# Engineering a nanobody against an FeS-binding protein

A surface that mixes hydrophobic side chains, charges and exposed backbone poses a chemical problem: a binder must cover the nonpolar parts while compensating polar groups for the water they lose. The target here, an FeS-binding protein from an Omnitrophica bacterium (possibly a single domain of it), presented such a surface across a helix and neighbouring strands. All structures, and every verdict on how a change affected binding, came from computation rather than measurement.

Target sequence: MQEIKIELFIPGEFKDEPIICDMIKNFKVSMKIVEASFSTESGWAYLILSGEDDEINRVFDFLRKKGINVEVREK

Starting nanobody: QVQLVESGGGLVQAGGSLTLSCVASGRTLIALTMGWFRQAPGKEREFVAAIIWSDGSTNYADSVKGRFTISRDDAKNTVYLQMNSLKPEETAVYYCAASRILGLSTDPEKYNYWGQGTQVTVSS

Predicted starting complex, target first:
């Protein structure tokens, strides 16, 4: 069980896609939303993601395949 | 945080082959991208190859495409650089690097953790 702090940068082309919801529904992870800002032009979210290492890596694979930028915050 | 240790450097003749290894330890989950850079004396550090840990996607500098292969072994937290058909101009210190950014960046400033480097010398 690992906890990782990430920032998501979601392009506006995904405004009609349930990215955050799919992360929770389709993978065995939980999340705390620390801060988020969404508009029709872009989305940004700062999340604390928790789960087993292999599930977290599967989430990263999902986001990578959609072209969603991810950055881990140090701390 | 993340510690990176390179190995496998040495002396090789032009046209020869060499495999570099980089073992990652510590909080390796935060190392989303692994890369290899090299620096020859008097020159700036240059990108060689990168790999996304989660999906295995790769990027290569044009000068090494078709000759070098970056790969990973999840079980060992290890990234490899297989170098074939080596040229004398590829003599350099090779560095393993890791990034907290999910992407195949060629910019060394995007990499947060660095190994100590391993010397590769290609004799003519």
């Amino acid at each position: 069980m690992q906890e990782i702090k990430i920032e998501l940068f979601i392009p506006g082309e995904f405004k009609d896609e349930p990215i955050i919801c799919d992360m929770i529904k389709n993978f065995k992870v939980s999340m705390k939303i620390v801060e988020a800002s969404f508009s029709t032009e872009s989305g940004w979210a700062y999340l604390i993601l928790s789960g087993e290492d292999d599930e977290i890596n599967r989430v990263f694979d999902f986001l990578r395949k959609k072209g969603i930028n991810v950055e881990v915050r140090e701390k | 945080q993340v510690q990176l240790v390179e190995s496998g450097g040495g002396l090789v003749q032009a046209g020869g082959s060499l495999t570099l290894s980089c073992v990652a330890s510590g909080r390796t989950l935060i190392a989303l991208t692994m890369g290899w850079f090299r620096q020859a004396p008097g020159k700036e550090r240059e990108f060689v190859a990168a790999i996304i840990w989660s999906d295995g996607s790769t990027n290569y500098a044009d000068s090494v495409k078709g000759r070098f292969t970056i790969s990973r072994d999840d079980a060992k937290n290890t990234v490899y650089l297989q170098m074939n058909s080596l040229k004398p101009e590829e003599t350099a210190v090779y560095y393993c690097a890791a990034s907290r950014i999910l992407g195949l960046s060629t910019d060394p400033e995007k990499y947060n953790y660095w190994g100590q480097g391993t010397q590769v010398t290609v004799s003519s």

Residues are numbered sequentially along each chain, not by an antibody scheme.

In the starting model, the nanobody's CDR1 loop lay against target residues including Ile4, Phe60 and Val72, while CDR2 met the helix. In CDR3, Arg100 and Leu102 formed backbone hydrogen bonds with target Val72 and Val70. Each variant was built on, and compared with, the current lead, initially this design.

## I30A/I101P

The double change I30A/I101P was predicted to be damaging. Binder Ile30 had rested against target Ile4 and Val72, and Ile101 against target Glu71, but the variant could not be placed reliably. Alanine offers less hydrophobic surface, and proline might distort the CDR3 backbone; either could have been responsible.

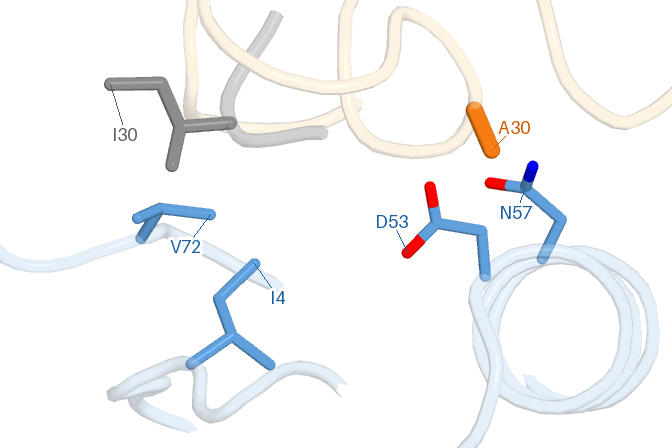
I30A overlaid on the earlier pose near target Ile4, Asp53, Asn57 and Val72, with the old side chain gray, the new one orange and target residues blue. These views use one predicted model apiece and draw its polar contacts as dashes; the text counts only contacts that most of the models share.

## L102D

Predicted affinity was lower with L102D. The leucine had nestled among target Phe60, Arg64 and Val70, whereas aspartate gave no dependable binding geometry. Burying a carboxylate there probably cost more than the nearby arginine could repay.

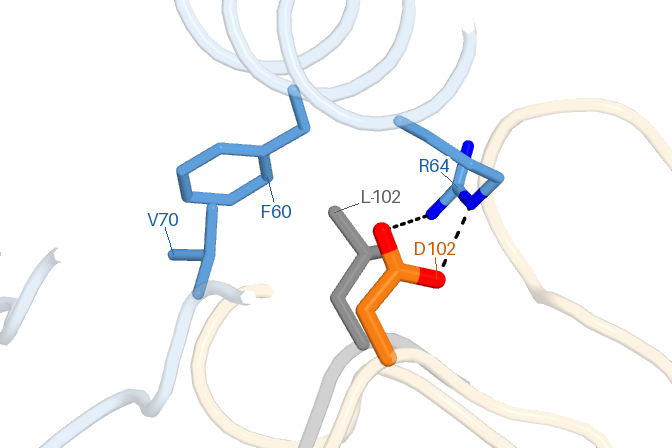
L102D beside target Phe60, Arg64 and Val70.

## L29N

L29N gave a much higher predicted affinity and became the current lead. In CDR1, leucine had touched target Gln2, Ile4 and Ile56. Asparagine kept the first two contacts and hydrogen-bonded to Gln2 and the Glu3 backbone, suggesting that an amide suited this strand's polar groups.

Elsewhere, binder Ser57 gained a hydrogen bond to target Arg64, and Arg100 a salt bridge to target Glu71, which may also have helped. Binder Arg27 and Ile30 lost their respective contacts with Glu3 and Ile4.

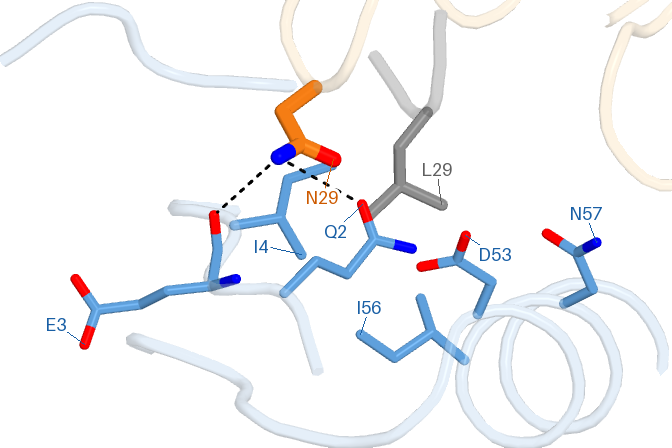
L29N near target Gln2, Glu3, Ile4 and Ile56.

## N29V

N29V was predicted to be severely damaging. Valine, whose side chain cannot hydrogen-bond, touched only target Ile4. The surrounding contacts largely reverted to their starting pattern, with the new links to target Arg64 and Glu71 lost.

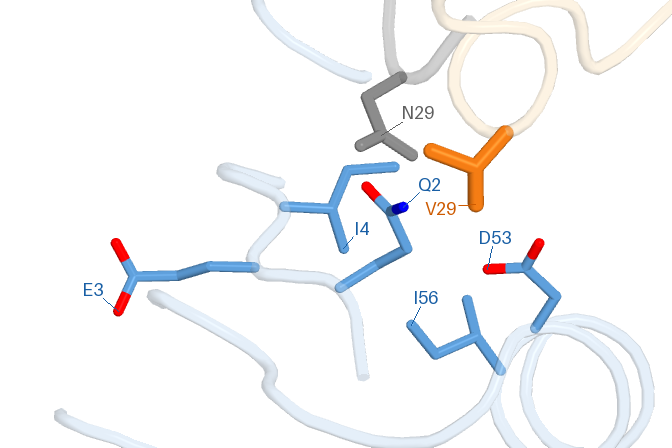
N29V with target Gln2, Glu3 and Ile4.

## L102I

With L102I, predicted affinity fell sharply. No reliable complex emerged to show what became of the contacts with target Phe60, Arg64 and Val70. Isoleucine is as large as leucine but branches nearer the backbone, so shape appeared to matter alongside hydrophobicity.

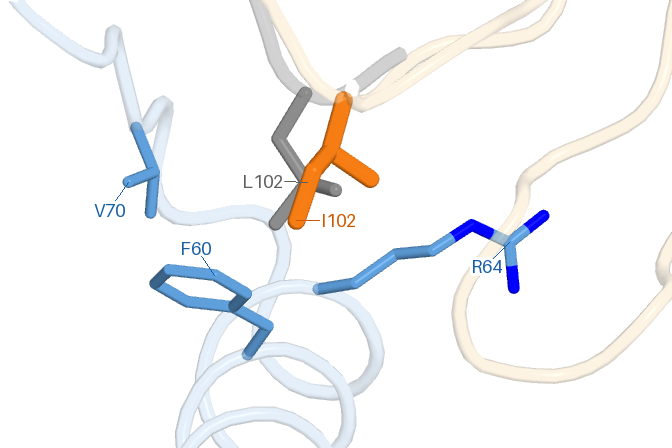
L102I among target Phe60, Arg64 and Val70.

## N29K/R100N

Combining N29K with R100N made predicted affinity much lower. Binder Lys29 touched target Gln2 without asparagine's hydrogen bonds. Binder Asn100 preserved the hydrogen bonds to target Val72, but lost arginine's packing there and its salt bridge to Glu71. Both losses plausibly contributed.

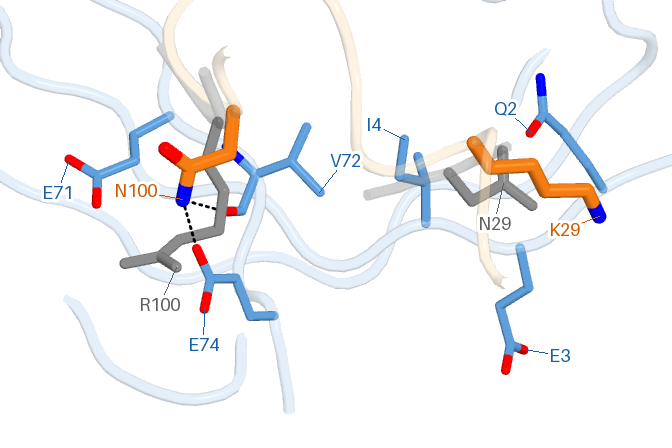
N29K/R100N with target Gln2, Glu3, Ile4, Glu71, Val72 and Glu74.

## N29Y/R100Y

The N29Y/R100Y variant was predicted to be highly damaging, leaving L29N as the current lead. Its position on the target was too uncertain to assign contacts. Bulky rings may have fitted poorly, and a neutral tyrosine could not reproduce the salt bridge to target Glu71.

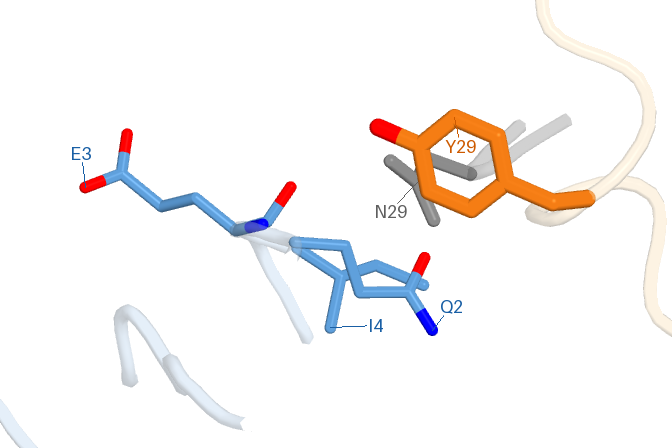
N29Y overlaid on the earlier pose near target Gln2, Glu3 and Ile4.

## I101W

I101W was predicted to be advantageous and joined L29N in the current lead. Isoleucine had reached only target Glu71, whereas tryptophan also covered Phe9 and Val70. Its broad indole ring probably buried more of the strand surface beside CDR3.

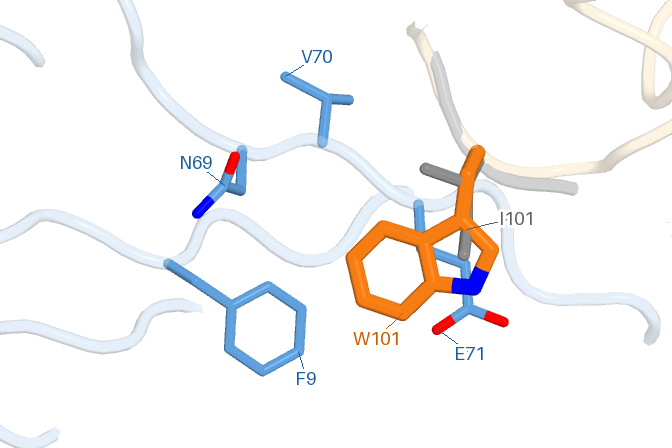
I101W against target Phe9, Asn69, Val70 and Glu71.

## R100K

Predicted affinity was far lower after R100K. Lysine kept the backbone pairing with target Val72, but lost the additional hydrogen bond and packing there, and formed its salt bridge with Glu74 instead of Glu71. Binder Trp101 also lost target Phe9 and Val70, and Tyr113 lost target Glu74. Positive charge alone seemed insufficient, perhaps because arginine's branched guanidinium group can engage several partners at once.

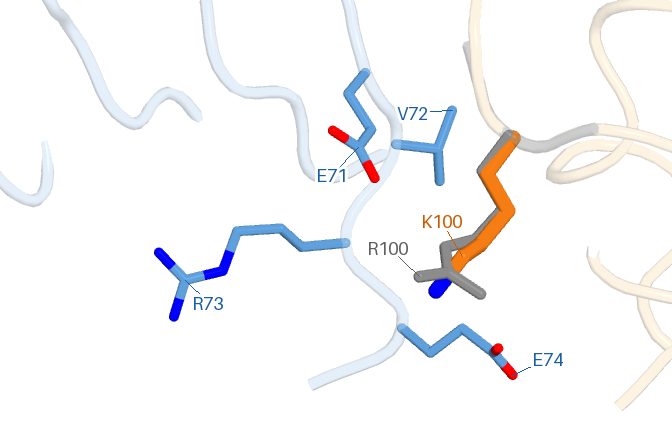
R100K alongside target Glu71, Val72, Arg73 and Glu74.

## N29H/W101I

Together, N29H and W101I lowered predicted affinity. Binder Asn29, by then holding only its hydrogen bond to target Gln2, gave way to a histidine touching Ile4. Restoring Ile101 surrendered target Phe9 and Val70, undoing an earlier gain. A new salt bridge from binder Arg100 to target Glu74 apparently did not compensate.

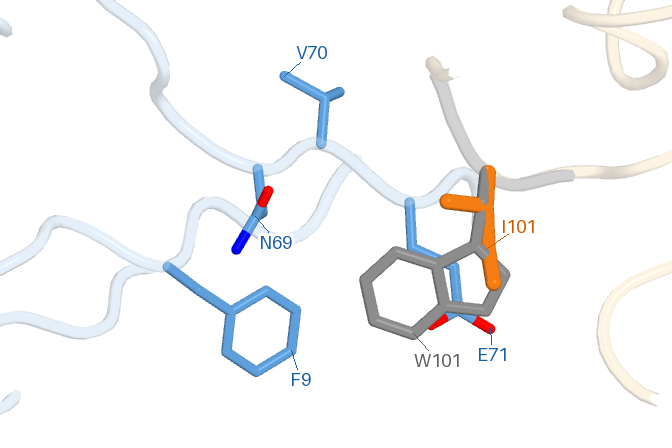
W101I near target Phe9, Asn69, Val70 and Glu71.

## W53R

W53R was predicted to be tolerated, and the current lead stayed unchanged. Neither side chain at this CDR2 position made lasting contact with the target, which probably explained the indifference.

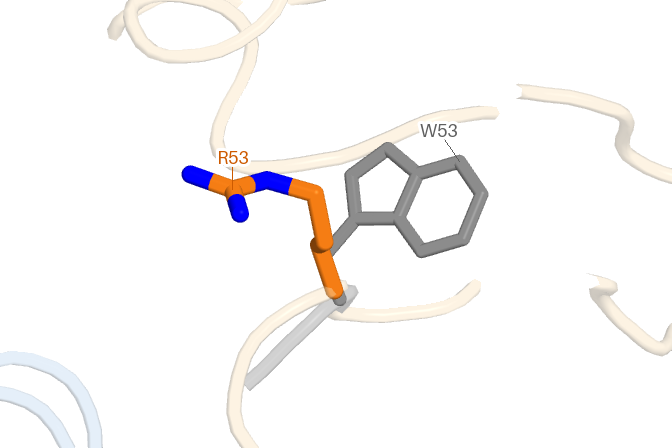
W53R, with no target residue close enough to draw.

## L32I/S54I

The pair L32I/S54I was predicted to be damaging. In CDR1, Ile32 kept leucine's contact with target Val72 but lost Phe60. In CDR2, Ile54 still met target Asn57 and Phe60, but replaced serine's hydrogen bond to Asp61 with nonpolar packing, a likely poor match for a carboxylate. This variant could not separate the two effects.

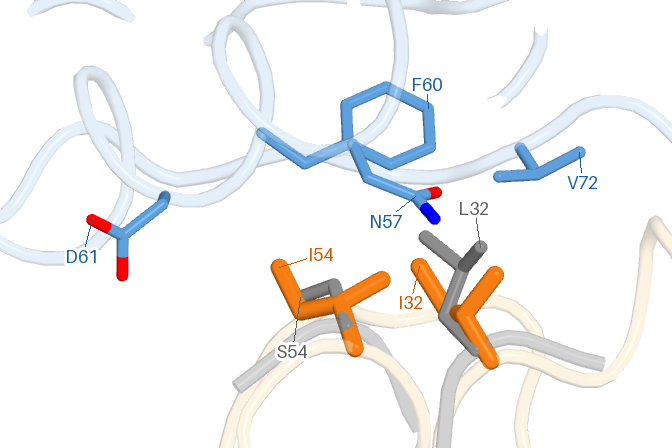
L32I/S54I with target Asn57, Phe60, Asp61 and Val72.

## G103R/S105D

Predicted affinity was higher with G103R/S105D, and both changes entered the current lead. Neither original CDR3 residue had consistently touched the target. Arg103 now lay against target Asn69 and hydrogen-bonded to it, and binder Trp101 reached Asn69 too. Asp105 made no persistent contact, although an indirect contribution remained possible.

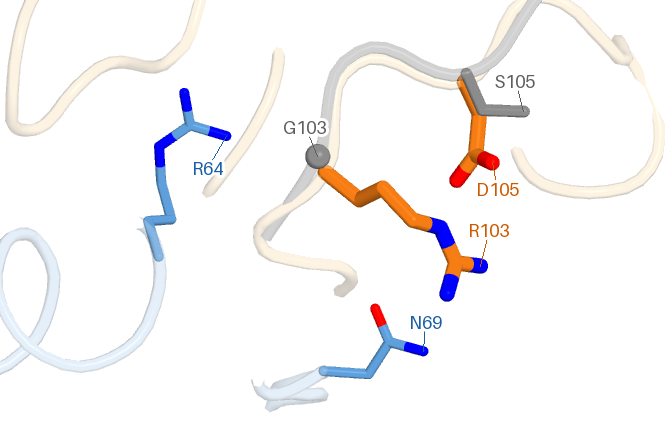
G103R/S105D near target Arg64 and Asn69.

## W53R/D107S

W53R/D107S left predicted affinity about the same and was not retained. Neither binder position engaged the target steadily before or after, consistent with both lying outside the interface.

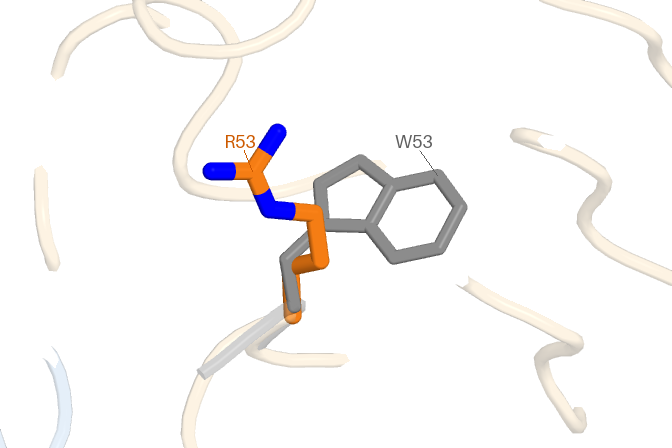
W53R, without any target residue near enough to show.

## W101L

W101L resulted in lower predicted affinity. Leucine retained only target Glu71, giving up Phe9, Asn69 and Val70, and binder Arg103 no longer packed against Asn69. A smaller hydrophobic side chain seemed unable to span this patch.

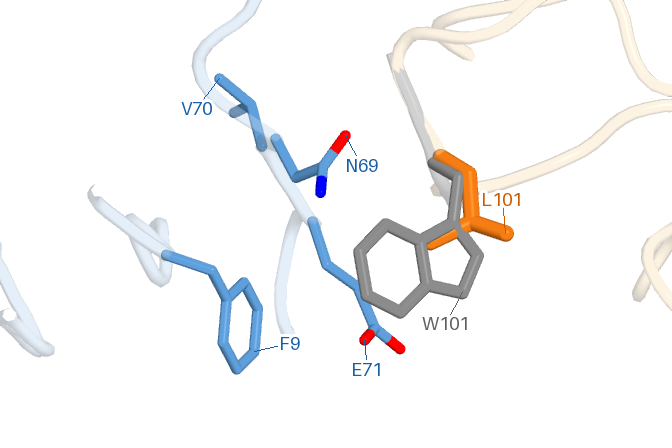
W101L beside target Phe9, Asn69, Val70 and Glu71.

## L32I/D107S

The combination L32I/D107S was predicted to be tolerated but was not carried forward. Binder Ile32 again lost target Phe60, while Ser107 had no stable partner. This hinted that S54I had caused the earlier L32I/S54I penalty, though the backgrounds differed. Binder Trp101 and Arg103 also lost target Asn69 without evident cost, so those contacts may not explain the benefit of G103R/S105D.

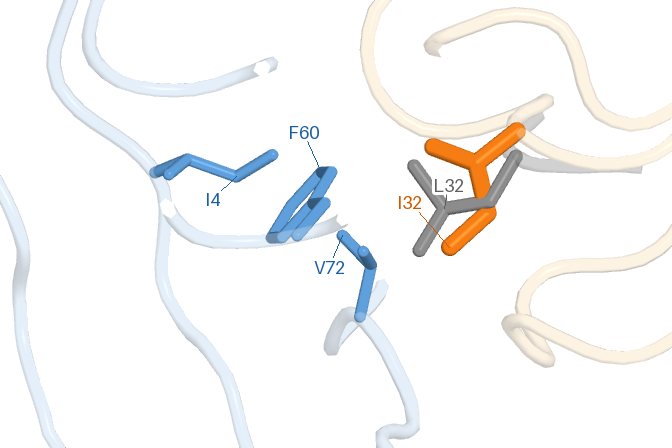
L32I near target Ile4, Phe60 and Val72.

## W101E

W101E was predicted to be strongly damaging. Like leucine, glutamate touched only target Glu71, and binder Arg103 lost its packing against Asn69. It also brought two negative charges together, and their repulsion probably explained the heavier penalty.

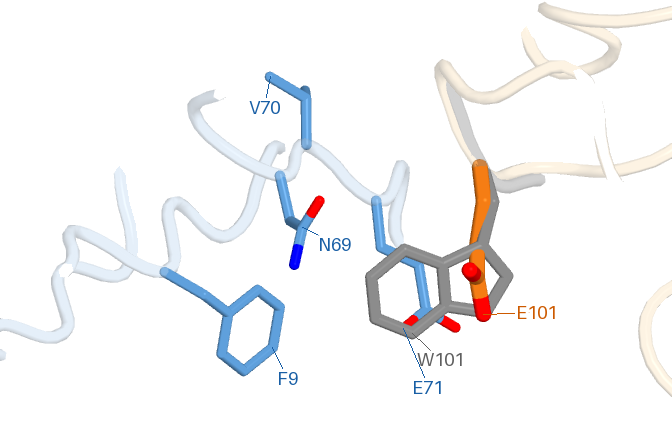
W101E with target Phe9, Asn69, Val70 and Glu71.

## L29N/I101W/G103R/S105D

The best design overall carried L29N/I101W/G103R/S105D. Its interface was modelled with confidence, and its predicted affinity was far higher than that of the starting nanobody.

Final sequence: QVQLVESGGGLVQAGGSLTLSCVASGRTNIALTMGWFRQAPGKEREFVAAIIWSDGSTNYADSVKGRFTISRDDAKNTVYLQMNSLKPEETAVYYCAASRWLRLDTDPEKYNYWGQGTQVTVSS

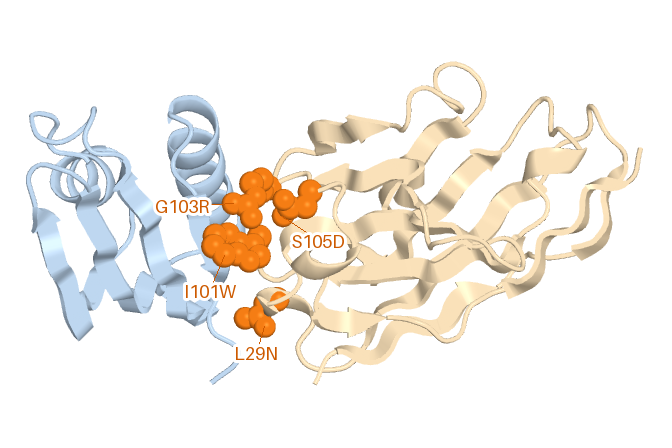
The final complex, with the target pale blue, the binder pale orange and the changed side chains as orange spheres.

## What this target wants from a binder

The predictions favored a CDR3 that paired with the backbone of target Val70 and Val72 and presented three particular side chains: Arg100 to link Glu71 and Val72, a broad Trp101 to reach Phe9, and Leu102 to fit among Phe60, Arg64 and Val70. Binder Arg103 and Asp105 were favored as a pair.

At binder position 29, asparagine did best among the residues tried, although it had no steady contact in the final model, so its advantage was only partly explained. Along the helix, the favored design kept a small, polar Ser54 against target Asn57 and Phe60, with binder Asp55 and Ser57 engaging target Arg64.

The predictions argued against acidic residues at binder positions 101 and 102, smaller aliphatic ones at 101, and leucine or valine at 29. Even the conservative R100K and L102I were costly, whereas the changes tried at positions 53 and 107 were tolerated.